How does a small protein hold on to a surface that is oily in the middle and charged around the edges? It has to cover the hydrocarbon without crowding it, and without stranding a charge away from water. That was the problem posed by our target, a DNA 3'-5' helicase from Mytilus, or possibly one domain of it.

The target sequence was: MDVDQCLRMIEDKYDFKFKEKQEEFIKAIVQLNDTFITLPTGCGKSSIYFYLHEIFETLNEEKSSIVVISPLQALMLDQVQKLEKLSITSVVVGEIQKDKGVGQKISEGQFSIVFSSPEAALTSGMWRKSLTSGVFHDRVKAVVIDEAHCITECRCQVIESGRAGREVENQYLVFIIPVMT

The series began from this 93-residue minibinder: NMTSKEFGEKLGEKLRSKYGDILSEKQIKIIANIIKKQDFSDELIERLINKIKKSPGFMKKTVKALAKFNDEEFISAIRAGAVLAVEYSPPNQ

This is the structural model for those sequences.
Amino acid sequence: MDVDQCLRMIEDKYDFKFKEKQEEFIKAIVQLNDTFITLPTGCGKSSIYFYLHEIFETLNEEKSSIVVISPLQALMLDQVQKLEKLSITSVVVGEIQKDKGVGQKISEGQFSIVFSSPEAALTSGMWRKSLTSGVFHDRVKAVVIDEAHCITECRCQVIESGRAGREVENQYLVFIIPVMT
Amino acid sequence: NMTSKEFGEKLGEKLRSKYGDILSEKQIKIIANIIKKQDFSDELIERLINKIKKSPGFMKKTVKALAKFNDEEFISAIRAGAVLAVEYSPPNQ
């Protein structure tokens, strides 16, 4: 199955359409290129990484997971709630996670997407150990660095049908590092 | 004991001494920035070197990200992502 067929299957399954830029980024990630994504607000950066595990599973025919690093706890919790509505298994680790049994479930490969704070991933402790152990370690196909910070230097604008353009000033930043061979 | 700047300089000197014949000065500075404040084994450092050499986009984009942001939390997220990417990569990539 090629990438275009995979993307159409994802669109049908989840009832949405990828934007042209999202498809470009996904194709670069699948080709194992480290990908630095900047998008205007409202352009659906989560749609790029919500489905990456399933895209890798479909293309490579093996169980796949991703790790998402974010400094913003409220954002990670919000993303887990959205993923639950899509029936995509996910969890947040770090100081906010009070259920210590989660670490065991992660290392056993129970989650397709694991969100982590930078501290949980960097310090030698139970969360880093869970993230780098067992079945989950072998299933991770990409590391996503999700920063909701805006880069206001961008002067990207959308000009539609001869109307005077209003510039879209805010940008989301996502850096995606594929780890497959 | 050492300031963060002094630690970074000593780390750069150590990397240059051991890997200077296979790394450019720019590559040494990027690696030192990524592993600053972390306990890395020589094995992990060599795997990071391999990632940077095999993935020219990784180095270019990591430098771009680090240069554009002064937010310590985002810089920490970049470091965390780079560390984990090395951890998940096979040792002999």

All structures and binding effects here were predicted by computation, and none was measured in a laboratory. In each round, a script introduced mutations into the best design so far, which I'll call the template.

Round one combined Phe74Leu and Ala85Phe in the binder's fifth helix. Phe74 had rested against target Glu147 and Leu173, and Ala85 against target Ile177. Relative to the template, predicted binding deteriorated. The variant could not be placed reliably, so its contacts were unknown. A ring may have been too bulky where a methyl group had been, but the two mutations were not separated.

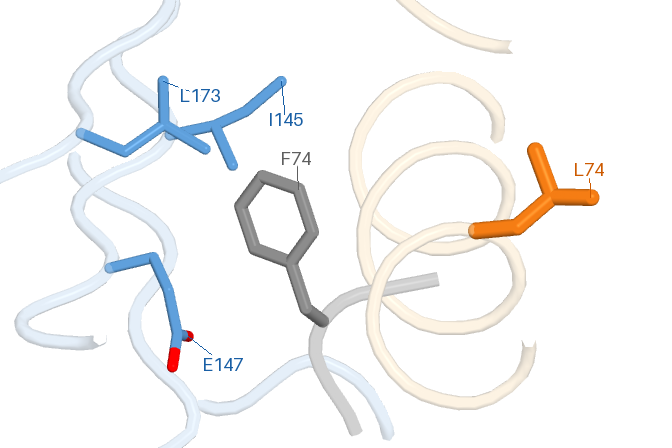
Phe74Leu laid onto the template's pose, with the old side chain gray, the new one orange, and target Ile145, Glu147 and Leu173 blue. Only one of the repeated predictions is pictured each time, with dashes for its possible hydrogen bonds; the text goes by what most predictions agree on, which may be fewer bonds.

Round two paired Lys51Ala, in the third helix, with Ala85Thr. Lys51 had formed a salt bridge with target Asp34, while Ala85 lay against target Ile177. The resulting complex was predicted to be looser than the template's, and no trustworthy arrangement emerged. Either the missing charge or a polar, branched threonine beside isoleucine could have been responsible.

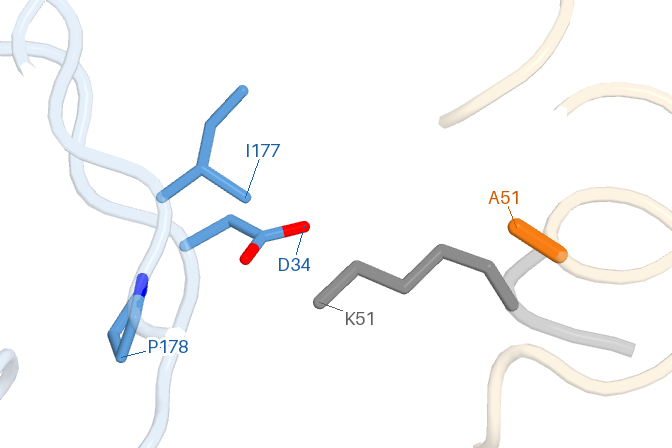
Lys51Ala laid onto the template's pose, near target Asp34, Ile177 and Pro178.

In round three came Ala77Ile and Gly81Met. Both small fifth-helix residues had grazed target Ile69 and Ile145, among other hydrophobic neighbors. The predicted direction for binding was downward, and the model did not settle on a placement. Light contact can look like room to fill, but small side chains may have been what let this helix lie close.

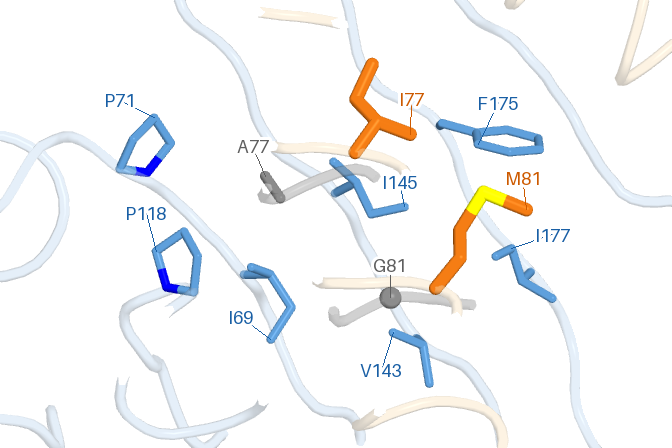
Ala77Ile and Gly81Met laid onto the template's pose, among target residues including Ile69, Pro71, Val143 and Ile145.

Round four tried Glu87Gly, farther along that helix. The glutamate had made a salt bridge with target Arg128, leaned on target Thr132 and shared a backbone hydrogen bond with target His137. The computed verdict was detrimental, with no dependable structure to inspect. Glycine cannot make that salt bridge and tends to loosen helices, so either effect was plausible.

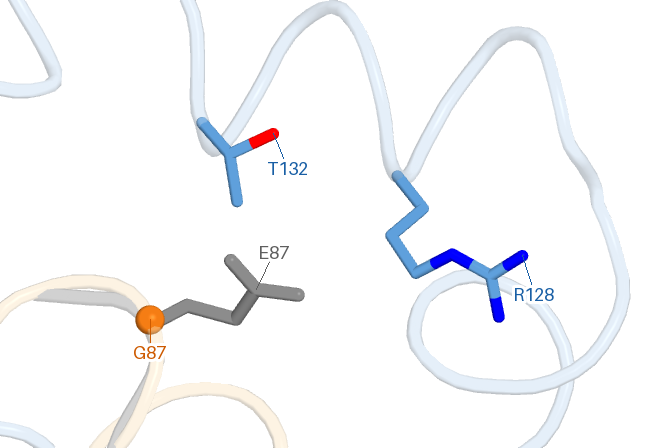
Glu87Gly beside target Arg128 and Thr132.

Round five tried Lys61Gly, in the fourth helix. The lysine had hydrogen-bonded to the backbone of target Asp34 and lain across target Phe36 and Phe175. This variant was a keeper, predicted to bind better, and it became the template. Glycine only brushed the two rings. Perhaps removing a long, charged side chain let the helix settle more comfortably against an aromatic patch, even at the price of a hydrogen bond.

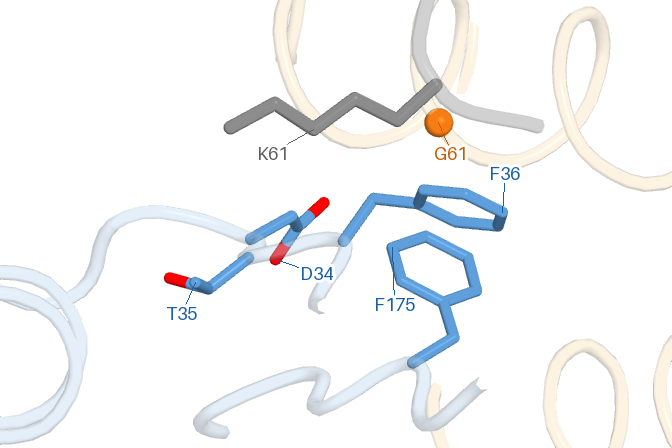
Lys61Gly beside target Asp34, Phe36 and Phe175.

Round six made Phe69Arg and Asp71Leu in the loop between the fourth and fifth helices. Phe69 had touched target His149 and Leu173, whereas Asp71 had no consistent partner. Modelled binding deteriorated relative to the template, and the binder's position was uncertain. Arginine's charge may have been unwelcome near the target's leucine, though the loop might also have missed its aspartate.

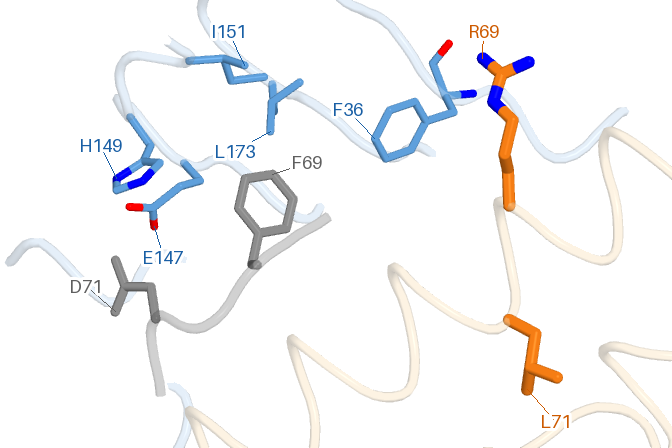
Phe69Arg and Asp71Leu laid onto the template's pose, near target Glu147, His149, Ile151 and Leu173.

Round seven combined Phe69Val with Glu73Lys, early in the fifth helix. Phe69 had still been against target His149 and Leu173, and Glu73 against target Pro71. This complex was predicted to be far tighter, and both mutations entered the template. Val69 had no lasting target contact, and Lys73 stayed on the proline. Binder Phe74 gained target Leu72, while binder Ile78 lost target Ile145. A smaller loop residue may have let the helix reseat, but neither mutation was tested alone.

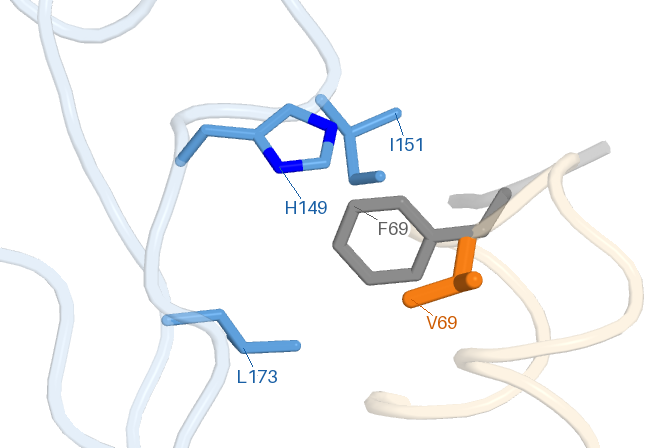
Phe69Val beside target His149, Ile151 and Leu173.

Round eight introduced Tyr88Arg at the far end of the fifth helix. The tyrosine had nestled among target Val67, Leu131, His137, Val140, Val143 and Val179, hydrogen-bonding to the leucine's backbone. Predicted binding moved downward. Arginine bonded to the backbones of target Leu131 and His137 but covered less of the pocket, and binder Glu87 lost target Thr132 and His137. Although binder Leu84 and Ala85 reached target Val143, the new contacts apparently could not replace an aromatic ring in a greasy hollow.

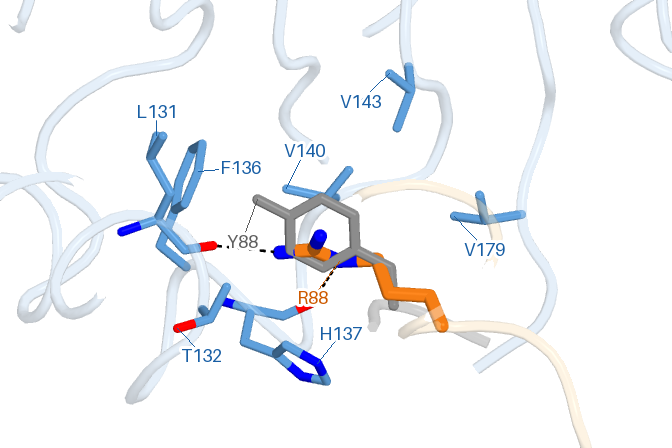
Tyr88Arg among target residues including Leu131, His137, Val140, Val143 and Val179.

Round nine tested Ala77Trp, where alanine had lightly touched target Ile69, Pro71, Pro118 and Ile145. The computed verdict was severely detrimental. Tryptophan pressed against both prolines, but binder Lys73 and Phe74 lost target Pro71, and Phe74 also lost target Leu72. The large ring probably acted as a wedge, in keeping with the setback when isoleucine occupied this position in round three.

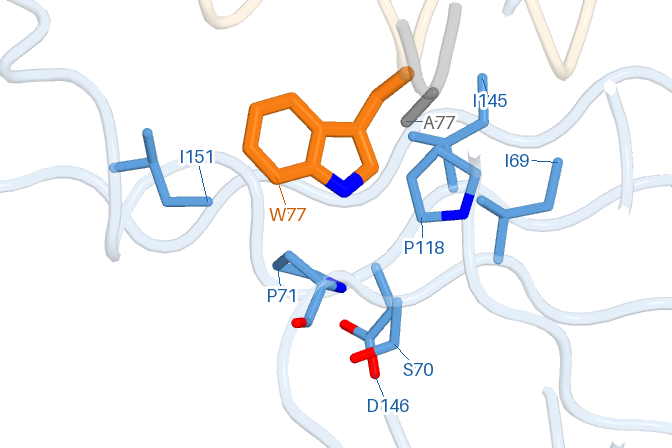
Ala77Trp among target residues including Ile69, Pro71, Pro118 and Ile145.

Round ten combined Lys73Glu, a reversion, with Arg79Val in the same helix. Lys73 had rested on target Pro71, and Arg79 had skimmed target Leu122. The variant was a keeper, predicted to bind far better, and became the template. Val79 now sat against that leucine, Glu73 only grazed target Pro71 and Pro118, and binder Phe74 lost target Leu72. Matching valine to leucine made chemical sense, but both mutations also made the binder less positive, and the credit could not be divided.

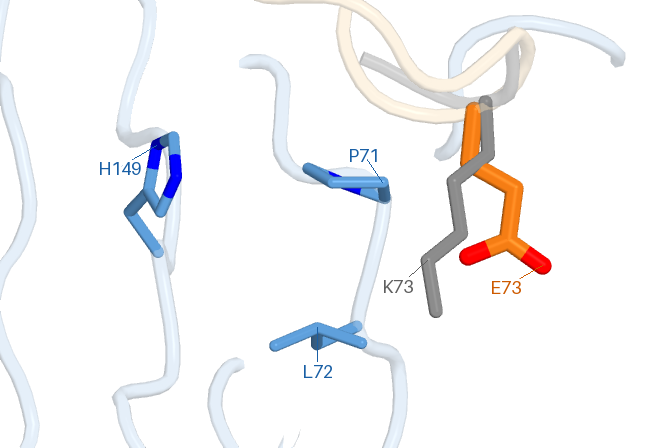
Lys73Glu beside target Pro71, Leu72 and His149.

Round eleven made Phe74Val, replacing a ring that had contacted target Pro71, Glu147 and His149. Predicted binding persisted essentially unchanged, so the template stayed. Valine kept the glutamate and histidine contacts, while binder Lys68 lost target Phe175. This partly polar edge did not seem to require an aromatic residue. That cast some suspicion on Ala85Phe in round one, although the template had since changed.

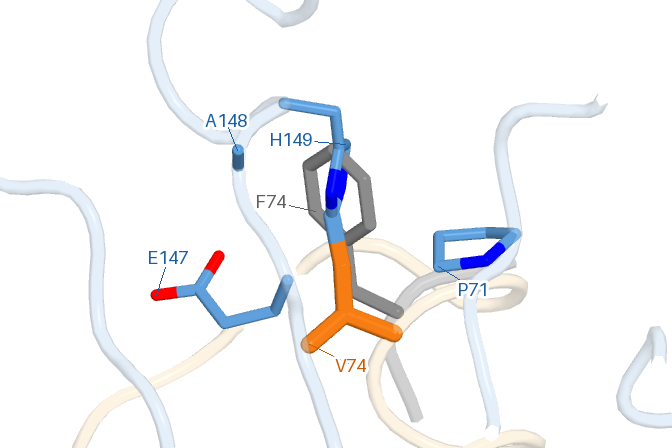
Phe74Val beside target Pro71, Glu147 and His149.

Round twelve tried Asp71Asn in the loop, where the aspartate now sat near the like charge of target Glu153. The modelled complex was likely no different in strength from the template's. Asparagine found no regular partner. Any repulsion it relieved was presumably weak, perhaps because water screened the charges.

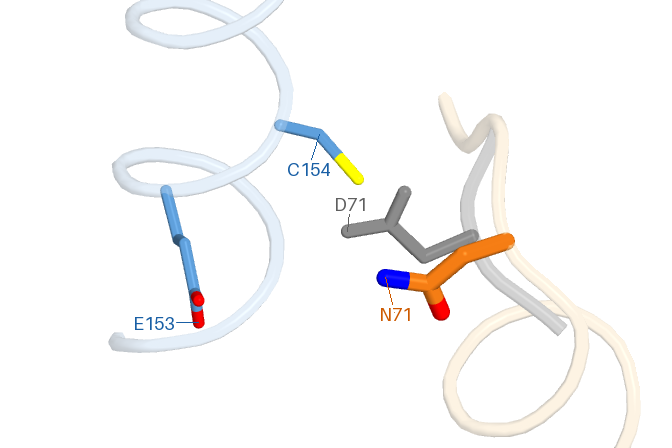
Asp71Asn near target Glu153 and Cys154.

Round thirteen brought two loop mutations, Phe40Trp and Asp71His. Phe40 had leaned on target Leu122, and Asp71 had been near target Glu153. Predicted binding moved in neither direction. Trp40 kept the leucine contact and hydrogen-bonded to its backbone, while His71 engaged nothing consistently. Binder Asp39 gained a backbone hydrogen bond with target Ser124, but binder Val79 and Val83 lost target Leu122, so gains and losses may have cancelled.

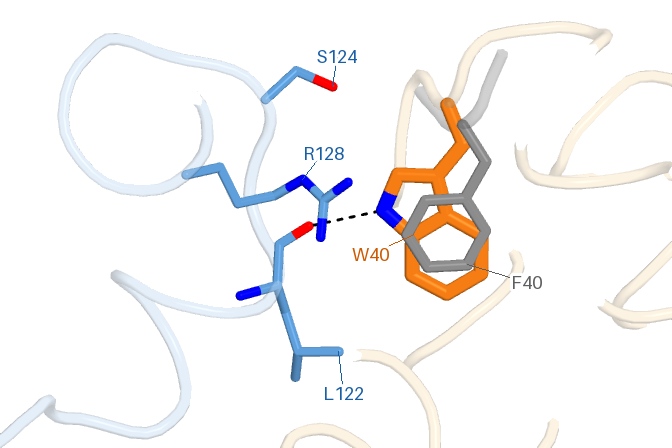
Phe40Trp beside target Leu122, Ser124 and Arg128.

Round fourteen tested Lys51Ile, at the lysine that paired with target Asp34. The computed verdict was inconsequential. Ile51 met target Met180, as did binder Phe58 and Ser89, and Phe58 also gained target Ile177, while binder Glu87 lost target Thr132. The salt bridge appeared replaceable, at least when hydrophobic contact was available instead.

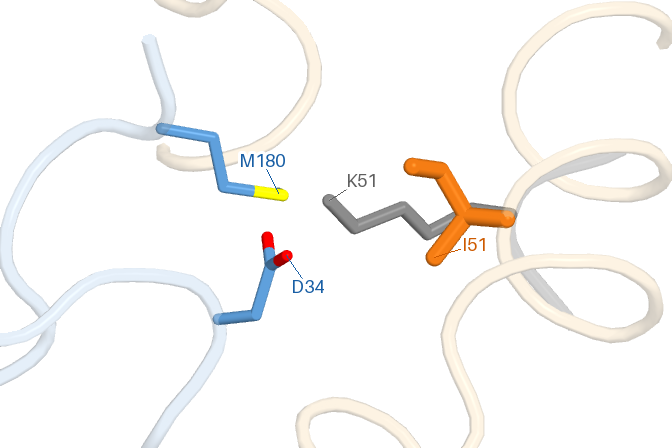
Lys51Ile beside target Asp34 and Met180.

Round fifteen combined Lys51Tyr with Lys68Phe in the fourth helix. Lys51 had bridged to target Asp34, and Lys68 had stretched over target Leu173 and Phe175. The variant offered no predicted gain and no loss. Tyr51 only skimmed target Asp34 and Met180, Phe68 kept the lysine's partners, and binder Glu87 again lost target Thr132. The hydrocarbon stem of Lys68 may already have supplied what a ring could offer.

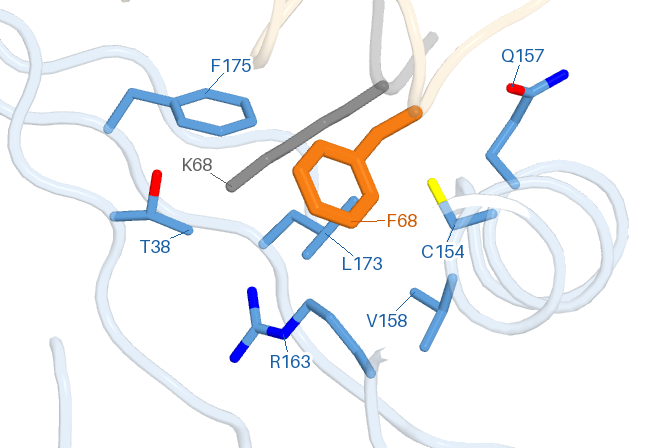
Lys68Phe among target residues including Thr38, Leu173 and Phe175.

Round sixteen paired Gly61Tyr with Ala80Leu in the fifth helix. Gly61 had just reached target Phe36, and Ala80 had fitted against target Pro118 and Leu122. Relative to the template, predicted binding deteriorated sharply. Tyr61 spread over target Asp34, Phe36 and Phe175, and Leu80 kept alanine's partners. Binder Thr62 and Ala85 gained contacts, but binder Gln38 and Phe40 came off target Leu122, and the salt bridge from binder Lys51 broke. Bulk at either position, or both, probably shifted the binder from its seat.

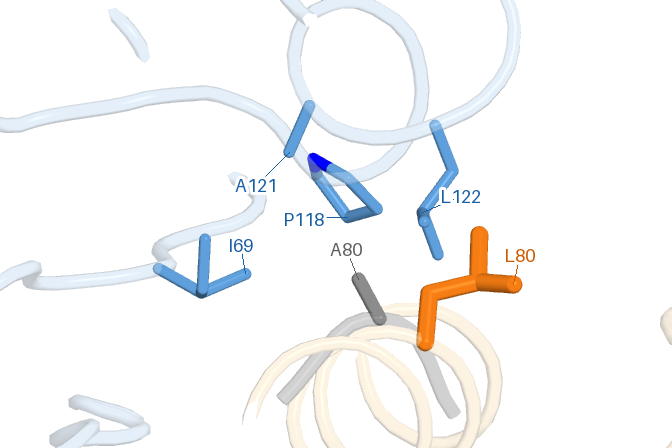
Ala80Leu beside target Ile69, Pro118, Ala121 and Leu122.

Round seventeen made Tyr88Phe and, in the following loop, Pro90Asp. Tyr88 had filled its pocket and bonded to the backbone of target Leu131, while Pro90 touched target Thr181. The complex was predicted to be about as tight as the template's. Phe88 retained the pocket contacts without the hydrogen bond. Asp90 bonded backbone to backbone with target Met180, which binder Gln93 also reached, while binder Ser55 lost target Asp34 and binder Glu87 lost target Thr132. The ring seemed to matter more than its hydroxyl, though compensation was possible.

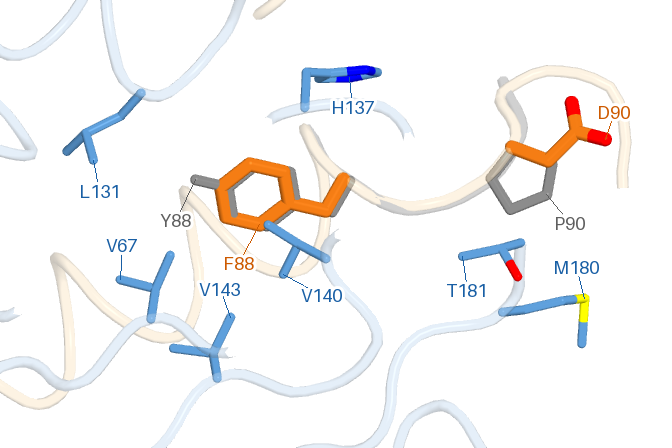
Tyr88Phe and Pro90Asp with target residues including Val67, Leu131, Met180 and Thr181.

Round eighteen combined Phe74Ala with Tyr88Phe. Phe74 had lain against target Pro71, Glu147 and His149, and Tyr88 in the pocket beside target Leu131. Predicted binding went neither up nor down, and the template stood. Ala74 made only glancing contact with target Glu147, His149 and Cys150, while Phe88 again filled the pocket. This supported the inference that neither the ring at position 74 nor the hydroxyl at 88 was essential.

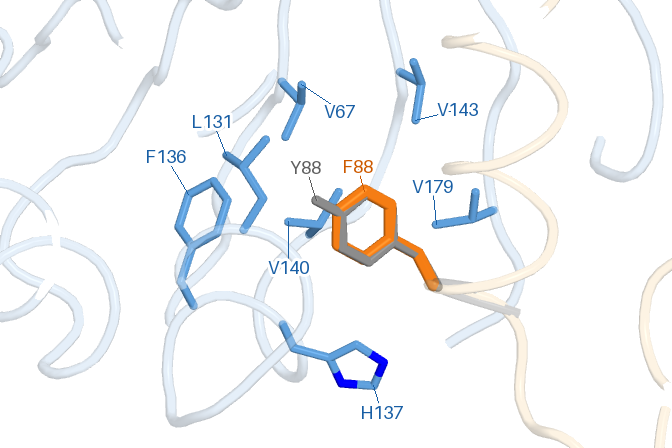
Tyr88Phe among target residues including Val67, Leu131, His137 and Val179.

The best design overall was therefore the template from round ten, predicted to bind far better than the start, with a confidently modelled interface. It carried Lys61Gly, Phe69Val and Arg79Val, position 73 having returned to glutamate.

Its sequence was: NMTSKEFGEKLGEKLRSKYGDILSEKQIKIIANIIKKQDFSDELIERLINKIKKSPGFMKGTVKALAKVNDEEFISAIVAGAVLAVEYSPPNQ

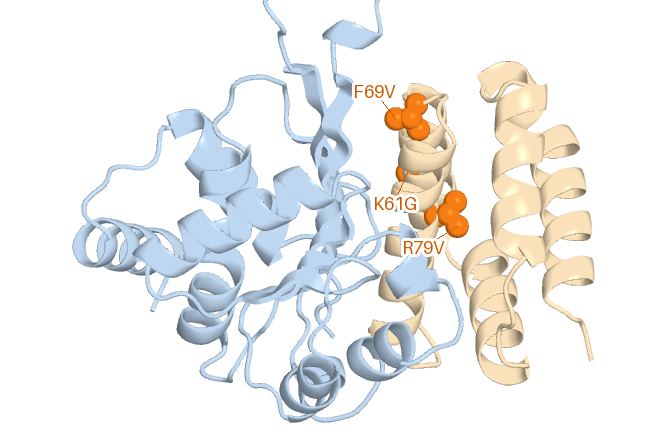
The whole final complex, with the target pale blue, the binder pale orange, and side chains that differ from the start as orange spheres.

So what did this target want? The predictions favored a binder whose fifth helix lay close along the hydrophobic surface. That helix carried an aromatic ring, tyrosine or phenylalanine, at position 88 and a glutamate at 87 facing target Arg128. In the best design, binder Phe40, Val79 and Val83 gathered around target Leu122, while binder Ala65 and Ile78 covered target Phe36 and Phe175. Binder positions 51, 68, 71, 74 and 90 tolerated some substitutions without predicted benefit.

The predictions also favored restraint: glycine at binder position 61, alanine at 77 and, on the weaker evidence of paired mutations, valine at 69 and small residues at 80, 81 and 85. What they counselled against was putting a charge in the pocket around binder position 88, stripping away the neighboring glutamate, and adding bulk where the helices already ran close to the target.